# Tuning a nanobody against Blochmannia glutaredoxin

The target is glutaredoxin from Blochmannia.

Target sequence: MSNNTVEKIKKQIQANPILLYMKGTPDSAKCGFSAKSAQILHLYVKSFYYIDVLIDTDIRSVLPTFSNWPTFPQLWLEGKLIGGCDIIMDMHQNGTLKQAIDPIKLKYNLN

Starting nanobody, numbered sequentially along the chain: QVQLQESGGGLVQAGGSLRLSCAASGNPYSLYYIGWYRQAPGKEREFVAAILMTGIAYYADSVKGRFTISRDNAKNTVYLQMNSLKPEDTAVYYCASFGGKYWGQGTQVTVSS

Structure prediction before any mutation:
């Protein structure tokens, strides 16, 4: 039952170098943590792939167990979990988010 | 809740090495991202290095190539190997988690010329 959802998640994180699982969309976030995380990411890249877990409810139910991370949003870079809103904010403040994203921008020729 | 204890500081000559340890306890989410910061007298605290529970590490430009951060998740301990030390590295070094919400007491590193 969840095997199809696990395979879907694996494909998403492999195919999308910068991926945000969030509540809502970057332009219409449905919680403050998702809104803040998307706003911060837009300081580094023009666009990024996102999954609205309020629409894809199978991902909402499966991803916390798959990732061993209980909350949303979740930032994934090159198939690896970075963290949620608090970690994104900390990495932005101390410069490590730039350090994490800049090599990806170069590798995949992103704006 | 979260407790962080630094050790391994001391006096060393320029060009020397030191290894700092941060013994951590707390919930896994508060310990997911652990970093080292330092503060020299009269200066603001600055970022040195950080490591995710997954082992992914980040460094300030001033220490890249000289410092290596690592962790042993079984022991909940984070290490900072400091090589090629310079007088400018003299500071109190702090271990911190969760974006600076939890801090250790600090350990003094003094690099003599």
């Amino acid at each position: 039952m969840s095997n199809n959802t696990v395979e879907k998640i694996k494909k998403q994180i492999q195919a999308n170098p910068i991926l945000l699982y969030m509540k809502g969309t970057p332009d219409s976030a449905k919680c403050g943590f998702s809104a803040k995380s998307a706003q911060i990411l837009h300081l580094y890249v023009k666009s990024f792939y996102y999954i609205d877990v309020l629409i894809d409810t199978d991902i909402r139910s499966v991803l916390p167990t798959f990732s061993n991370w209980p909350t949303f949003p979740q930032l994934w870079l090159e198939g690896k979990l970075i963290g949620g809103c608090d970690i994104i904010m900390d990495m932005h403040q101390n410069g490590t988010l730039k350090q994490a994203i800049d090599p990806i921008k170069l590798k995949y020729n992103l704006n | 809740q979260v407790q962080l204890q630094e050790s391994g500081g001391g006096l060393v000559q320029a060009g020397g090495s030191l290894r700092l340890s941060c013994a951590a306890s707390g919930n896994p989410y508060s310990l997911y991202y652990i970093g080292w910061y330092r503060q020299a007298p009269g200066k603001e605290r600055e970022f040195v290095a950080a490591i995710l529970m997954t082992g992914i590490a980040y460094y300030a430009d001033s220490v890249k190539g000289r410092f290596t951060i690592s962790r042993d998740n079984a022991k909940n301990t984070v290490y900072l190997q400091m090589n090629s030390l310079k007088p400018e590295d003299t500071a109190v070094y702090y271990c911190a988690s969760f974006g600076g919400k939890y801090w250790g007491q600090g350990t003094q590193v003094t690099v003599s010329s």

Every structure and outcome here reflects a computed view of the interface, not a laboratory measurement.

## Round 1: M53F and F98L

In the starting binder, Met53 in CDR2 has no lasting contact, while Phe98 in CDR3 rests against target Asp86. Under these mutations, predicted affinity moves upward, and the variant becomes the incumbent.

Phe53 also finds no partner, and Leu98 only grazes target Asp86, Asp90 and Asn94. A smaller side chain may fit this polar patch more easily, but neither mutation can be credited alone.

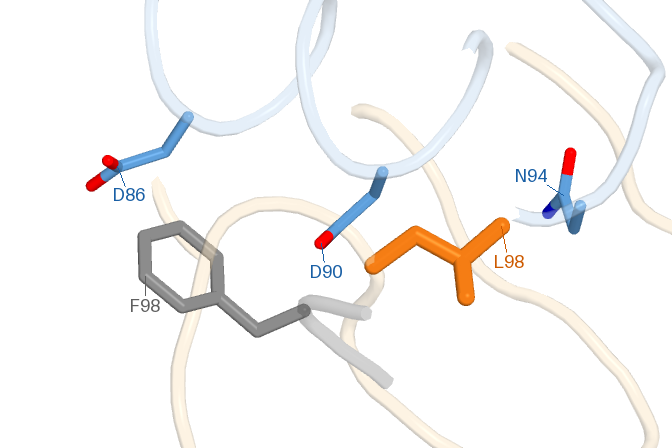
F98L near target Asp86, Asp90 and Asn94, with the old side chain gray, the new one orange and target residues blue. Here and below, any dashes link polar atoms that lie close in one sampled model; the discussion ignores those that don't recur across predictions.

## Round 2: S30R, F53M and L98D

Binder Ser30 in CDR1 and Phe53 have no consistent partners, and Leu98 brushes target Asp86, Asp90 and Asn94. In this variant, modelled recognition of the target is far poorer, so the incumbent stays.

Arg30 and Met53 remain unengaged, and Asp98 just reaches target Asp90. Repulsion between these carboxylates is a plausible cause.

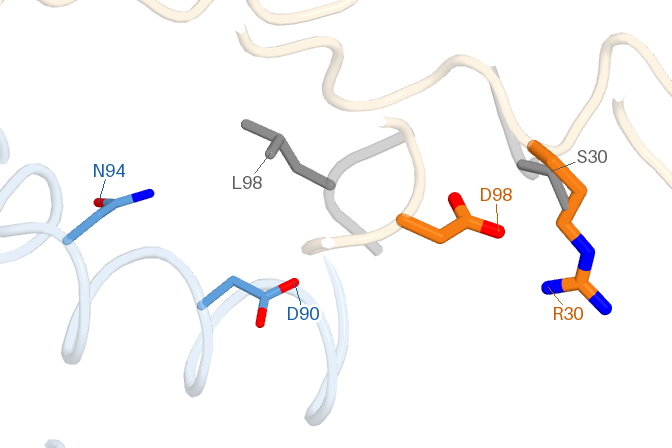
L98D and S30R, shown with target Asp90 and Asn94.

## Round 3: Y29V and Y59L

Tyr29 in CDR1 lies against target Trp69 and Pro70, while Tyr59 in CDR2 makes a backbone hydrogen bond to target Gln99. With both replaced, the predicted complex seems much more loosely bound, and the variant is dropped.

It has no reliable placement on the target. Leucine can still offer a backbone bond, so the loss of ring packing at binder position 29 is the likelier problem.

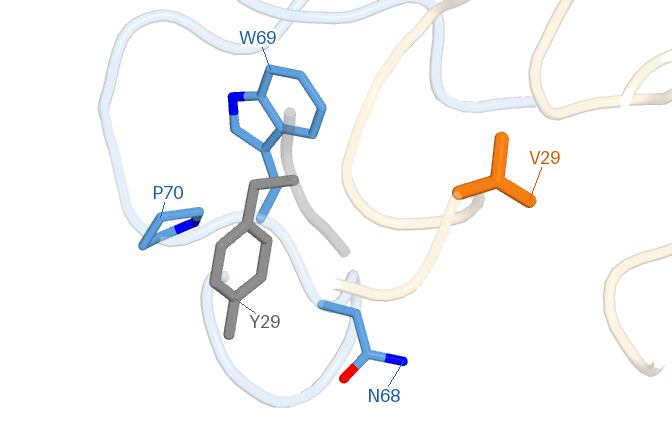
Y29V overlaid on the earlier design's pose, beside target Asn68, Trp69 and Pro70.

## Round 4: Y33N and L98A

Tyr33 in CDR1 sits against target Ile87 and Met91 and hydrogen-bonds to Thr96. Binder Leu98 skims target Asp86, Asp90 and Asn94. Should these mutations be made, recognition is expected to deteriorate sharply, so neither is kept.

No convincing binding arrangement emerges. Both replacements are smaller, and asparagine probably cannot cover the hydrophobic surface that tyrosine does.

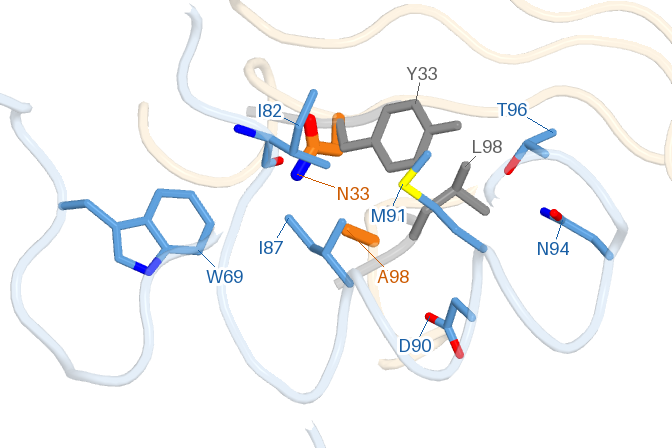
Y33N and L98A superimposed on the earlier pose, with target residues including Ile87, Asp90, Met91 and Thr96.

## Round 5: Y59D and L98Y

Binder Tyr59 bonds through its backbone to target Gln99, and Leu98 lightly meets target Asp86, Asp90 and Asn94. Under this pair, computed affinity moves downward, and the incumbent holds.

Asp59 keeps the backbone bond, while Tyr98 grazes only target Asp86. The bulkier ring may fit less well, or the added negative charge may be unfavorable.

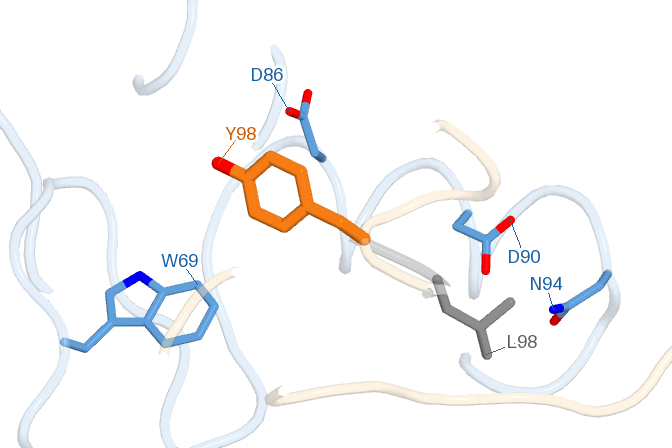
L98Y beside target Trp69, Asp86, Asp90 and Asn94.

## Round 6: Y32L and G99E

Tyr32 in CDR1 contacts target Trp69 and Leu81 and hydrogen-bonds to the latter's backbone. Gly99 in CDR3 lies just within reach of target Asp86, Ile87 and Asp90. In this variant, predicted recognition is much poorer, and both mutations are discarded.

The binder's position is uncertain. Glutamate would bring bulk and negative charge close to the target's aspartates, a likely liability.

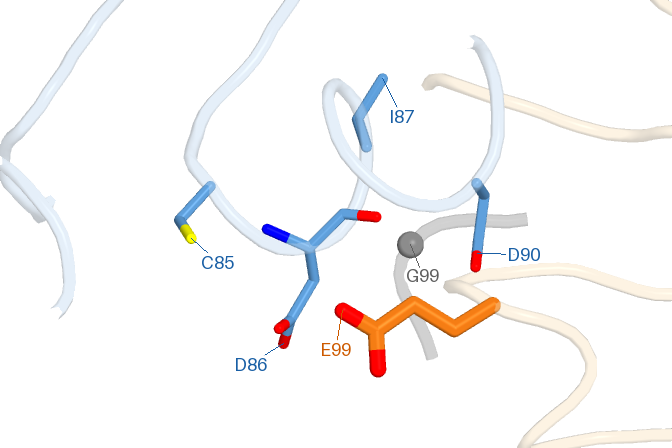
G99E laid over the earlier pose, near target Asp86, Ile87 and Asp90.

## Round 7: Y33F and Y58S

Binder Tyr33 engages target Ile87, Met91 and Thr96, while Tyr58 in CDR2 lies across target Met91, Thr96, Gln99 and Ala100. With these mutations, the modelled complex seems far more loosely bound, and the incumbent remains.

There is no dependable structure to inspect. Phenylalanine lacks the hydroxyl for bonding to target Thr96 and serine removes a broad packing surface, so either could be responsible.

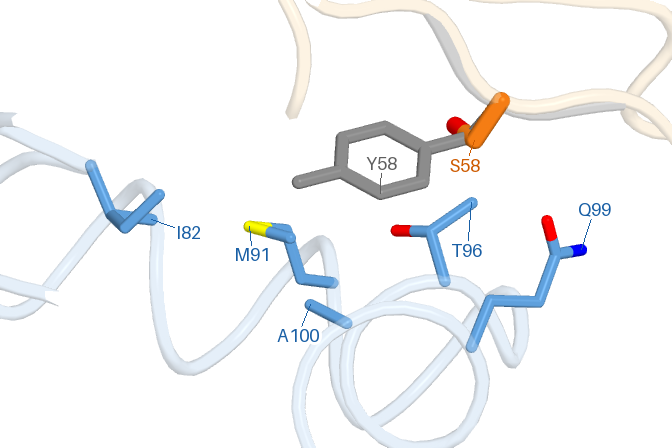
Y58S placed on the earlier pose, facing target Met91, Thr96, Gln99 and Ala100.

## Round 8: Y32E, Y33G and Y58H

These binder tyrosines together span the site, from target Trp69 and Leu81 through Met91 to Ala100. Should all three be replaced, recognition is predicted to deteriorate severely, so the variant is set aside.

It settles into no clear orientation. Stripping so much hydrophobic surface at once is the probable reason.

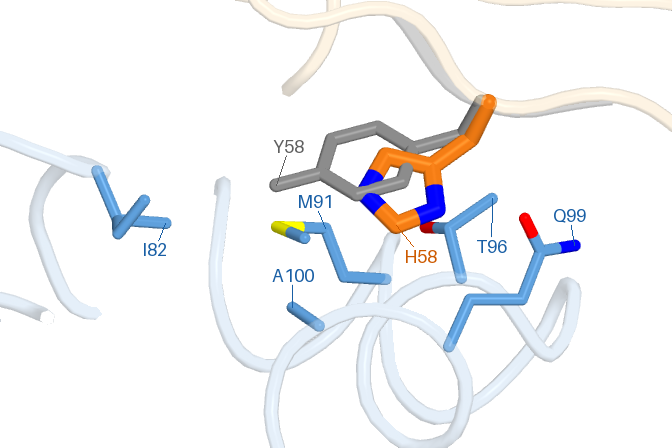
Y58H overlaid on the earlier pose, with target Ile82, Met91, Thr96, Gln99 and Ala100.

## Round 9: Y32D, Y58R and G99Y

Binder Tyr32 meets target Trp69 and Leu81, Tyr58 covers the patch around target Thr96, and Gly99 brushes the helix carrying target Asp86. Under these mutations, predicted affinity moves steeply downward, and none is carried forward.

The new contacts cannot be assigned. Charged groups may suit these packing positions poorly, and tyrosine may not fit in glycine's space.

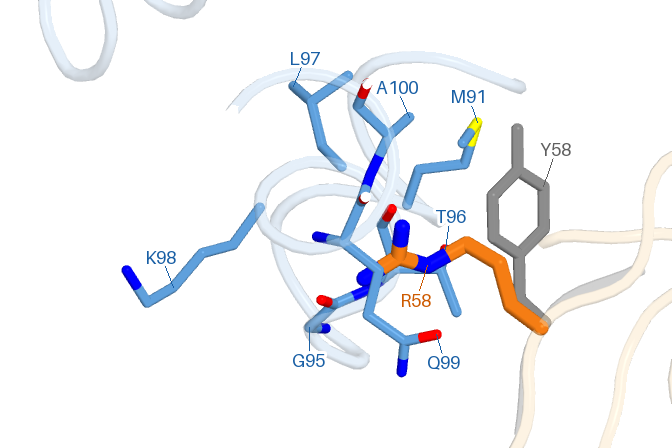
Y58R superimposed on the earlier pose, among target residues including Met91, Thr96, Lys98 and Gln99.

## Round 10: Y33S, I56R and Y58E

Binder Tyr33 and Tyr58 both reach target Met91 and Thr96, while Ile56 in CDR2 leans on target Lys80. In this variant, computed recognition is far poorer, leaving the incumbent in place.

No trustworthy complex results. Losing both rings probably matters, and Arg56 might also be repelled by the target's lysine.

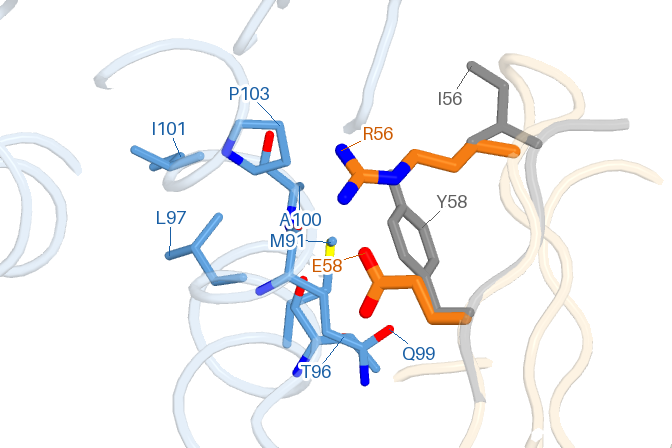
Y58E and I56R laid over the earlier pose, with target residues including Met91, Thr96, Gln99 and Ala100.

## Round 11: Y33R and Y58F

Binder Tyr33 covers target Ile87 and Met91 and bonds to Thr96, which binder Tyr58 also contacts. With this pair, the predicted complex seems much more loosely bound, and the incumbent stands.

The binding geometry is unresolved. Y58F removes only a hydroxyl, whereas Y33R puts a charge against hydrophobic residues, making it the stronger suspect.

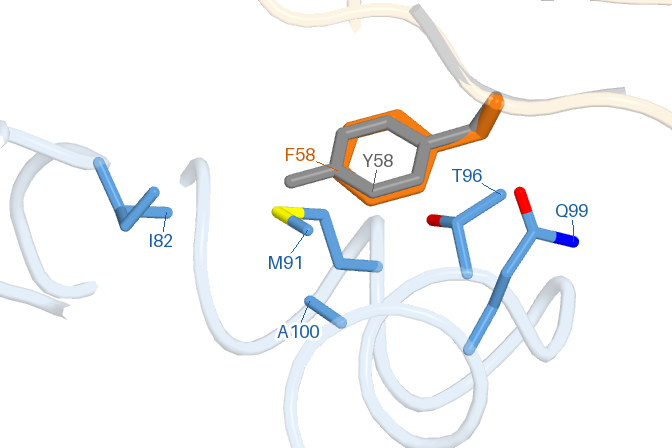
Y58F with target Ile82, Met91, Thr96, Gln99 and Ala100.

## Round 12: Y32A and Y58F

Binder Tyr32 touches target Trp69 and Leu81, bonding to the Leu81 backbone. Binder Tyr58 covers target Met91, Thr96, Gln99 and Ala100. Should both mutations be made, recognition is expected to improve, and this variant becomes the incumbent.

Phe58 retains the same partners, which supports blaming Y33R in round 11. Ala32 keeps only target Trp69, but binder Phe53 now settles against target Trp69 and Leu81, and binder Leu52 reaches target Ile87. Shrinking position 32 may let CDR2 move closer, although that mutation is not tested alone.

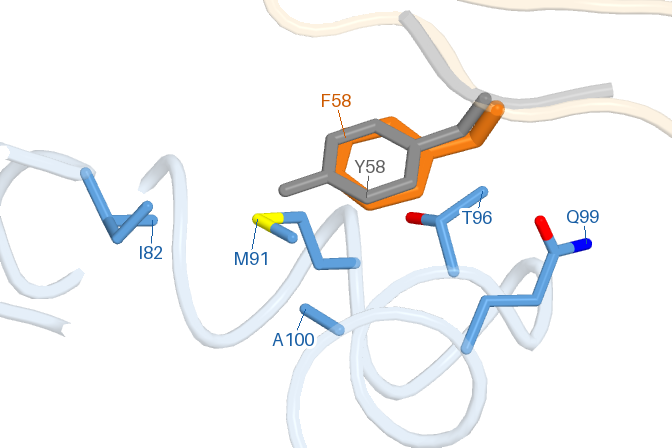
Y58F beside target Ile82, Met91, Thr96, Gln99 and Ala100.

## Round 13: L52F and Y59I

Leu52 in CDR2 nestles against target Ile82 and Ile87, and binder Tyr59 has its backbone bond to target Gln99. Under these mutations, modelled affinity moves far downward, so both are rejected.

The variant cannot be placed with any certainty. Phenylalanine may be too large beside the isoleucines, though branched Ile59 could also disturb the binder's backbone.

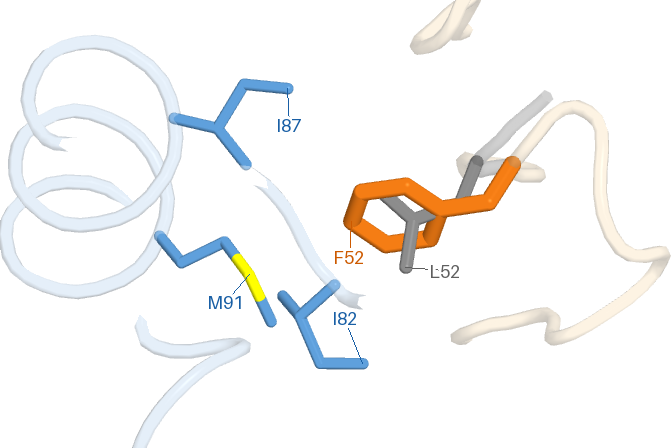
L52F near target Ile82, Ile87 and Met91.

## Round 14: Y29P and F58I

Binder Tyr29 rests on target Trp69 and Pro70, and Phe58 on target Met91, Thr96, Gln99 and Ala100. In this variant, predicted recognition is much poorer, and the incumbent is retained.

No well-defined interface appears. Both mutations remove flat aromatic surfaces, and proline may additionally reshape CDR1.

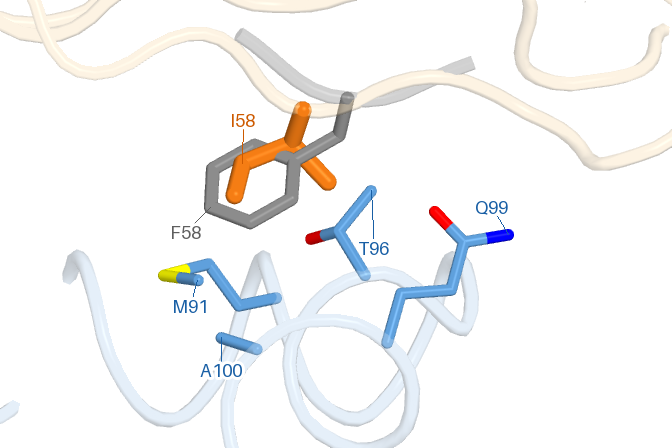
F58I facing target Met91, Thr96, Gln99 and Ala100.

## Round 15: L52V and F53Y

Binder Leu52 contacts target Ile82 and Ile87, while its neighbor Phe53 contacts target Trp69 and Leu81. With these mutations, the computed complex seems far more loosely bound, and neither is adopted.

Val52 only grazes target Leu81 and Ile82. Tyr53 keeps its packing and adds a hydrogen bond to the backbone of target Ser67. Elsewhere, binder Tyr37 loses its bond to target Asn94, and binder Phe58 loses touch with target Gln99. The new bond apparently cannot offset a looser fit across the site.

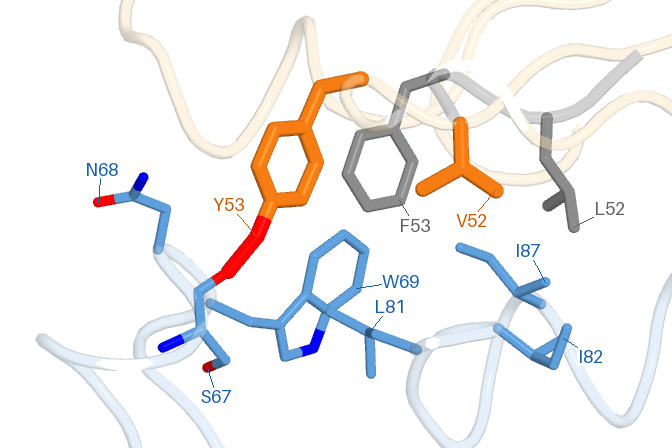
F53Y and L52V, with target residues including Ser67, Trp69, Leu81, Ile82 and Ile87.

## Round 16: T54L and L98R

Thr54 in CDR2 has faint contact with target Leu81, as binder Leu98 does with target Asp86 and Asp90. Should these mutations be made, recognition is predicted to deteriorate greatly, so the incumbent continues.

The variant has no credible docking position. Arginine could in principle pair with the aspartates, but its length, or the larger Leu54, may crowd the interface.

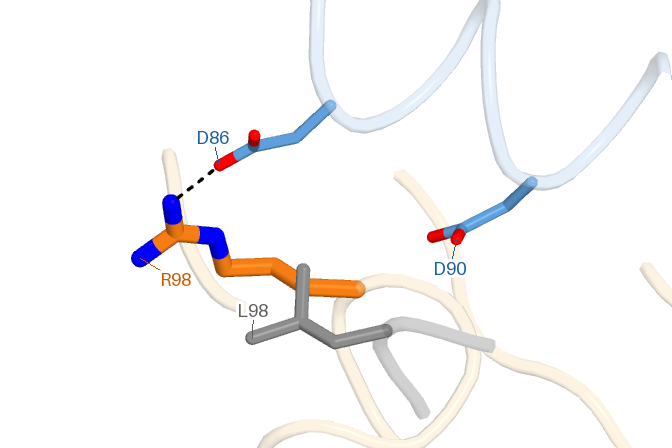
L98R beside target Asp86 and Asp90.

## Round 17: A32K, Y59R and G100Q

Binder Ala32 touches target Trp69, Tyr59 bonds through its backbone to target Gln99, and Gly100 in CDR3 has no regular partner. Under these mutations, predicted affinity moves upward, giving a new incumbent.

Lys32 and Arg59 preserve their predecessors' contacts, and Gln100 hydrogen-bonds to target Asp90. Binder Tyr29 trades target Pro70 for packing and a hydrogen bond at Asp86, and binder Leu98 gains target Ile87. Binder Tyr33 gives up target Ile87 and a bond to Asn94. New bonds to the acidic helix, perhaps helped by added positive charge, may explain the gain, but the contributions cannot be separated.

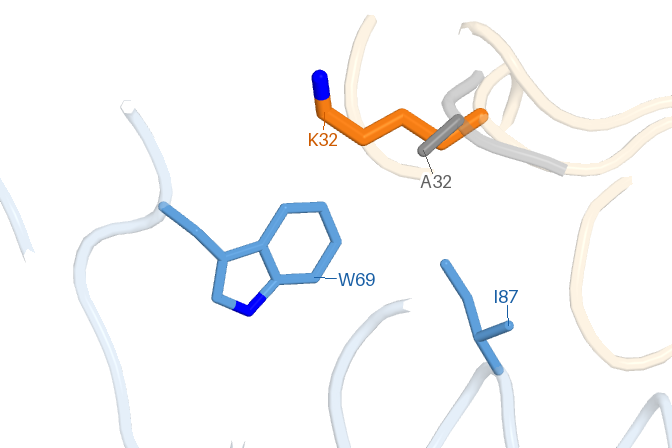
A32K with target Trp69 and Ile87.

## Round 18: F53Y, R59Y and G99V

Binder Phe53 lies against target Trp69, while binder Arg59 and Gly99 make backbone bonds to target Gln99 and Asp90, respectively. In this variant, modelled recognition is far poorer, and the incumbent is unchanged.

Tyr53 and Tyr59 keep those contacts. Val99 presses on target Asp86 in place of the Asp90 bond, and binder Tyr37 no longer packs against target Asn94. Valine may displace CDR3, though the other mutations could share the blame.

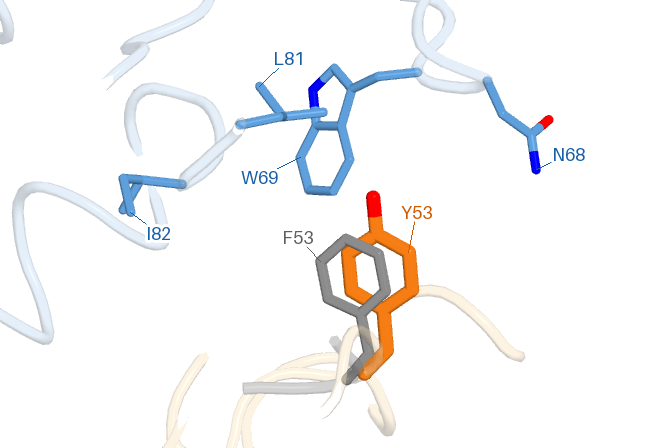
F53Y near target Asn68, Trp69, Leu81 and Ile82.

## The resulting design

The best design is the round 17 variant, predicted to bind far better than the start. It carries Y32K, M53F, Y58F, Y59R, F98L and G100Q.

Final sequence: QVQLQESGGGLVQAGGSLRLSCAASGNPYSLKYIGWYRQAPGKEREFVAAILFTGIAFRADSVKGRFTISRDNAKNTVYLQMNSLKPEDTAVYYCASLGQKYWGQGTQVTVSS

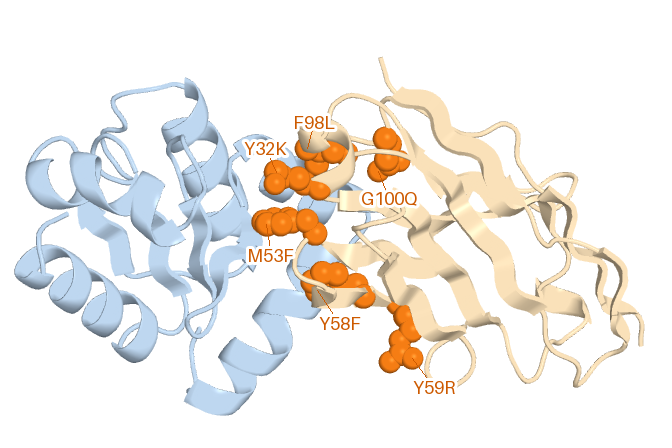
The whole final complex, with the target pale blue, the binder pale orange and side chains that differ from the start as orange spheres.

## What this target wants from a binder

The predictions favor aromatic and aliphatic cover over target Ile82, Ile87, Met91 and Thr96. The binder supplies it with tyrosine at 33, leucine at 52 and a ring at 58, where the hydroxyl appears dispensable. Framework Tyr37 and Phe47, never mutated, hold target Asn94, and binder Ile56 rests on target Lys80.

Around target Trp69, they favor binder Tyr29 and Phe53, with alanine or lysine at 32. Near target Asp86 and Asp90, they favor a neutral CDR3, with leucine at 98, glycine at 99 and a hydrogen-bonding glutamine at 100. Binder position 59 contacts the target through its backbone and accommodates tyrosine or arginine.

The predictions argue against acidic residues at binder positions 98 and 99, added bulk at 99, resizing Leu52, tyrosine at 53, and losing the six-membered rings at 29, 33 or 58. Every round combines mutations, so each of these preferences is an inference.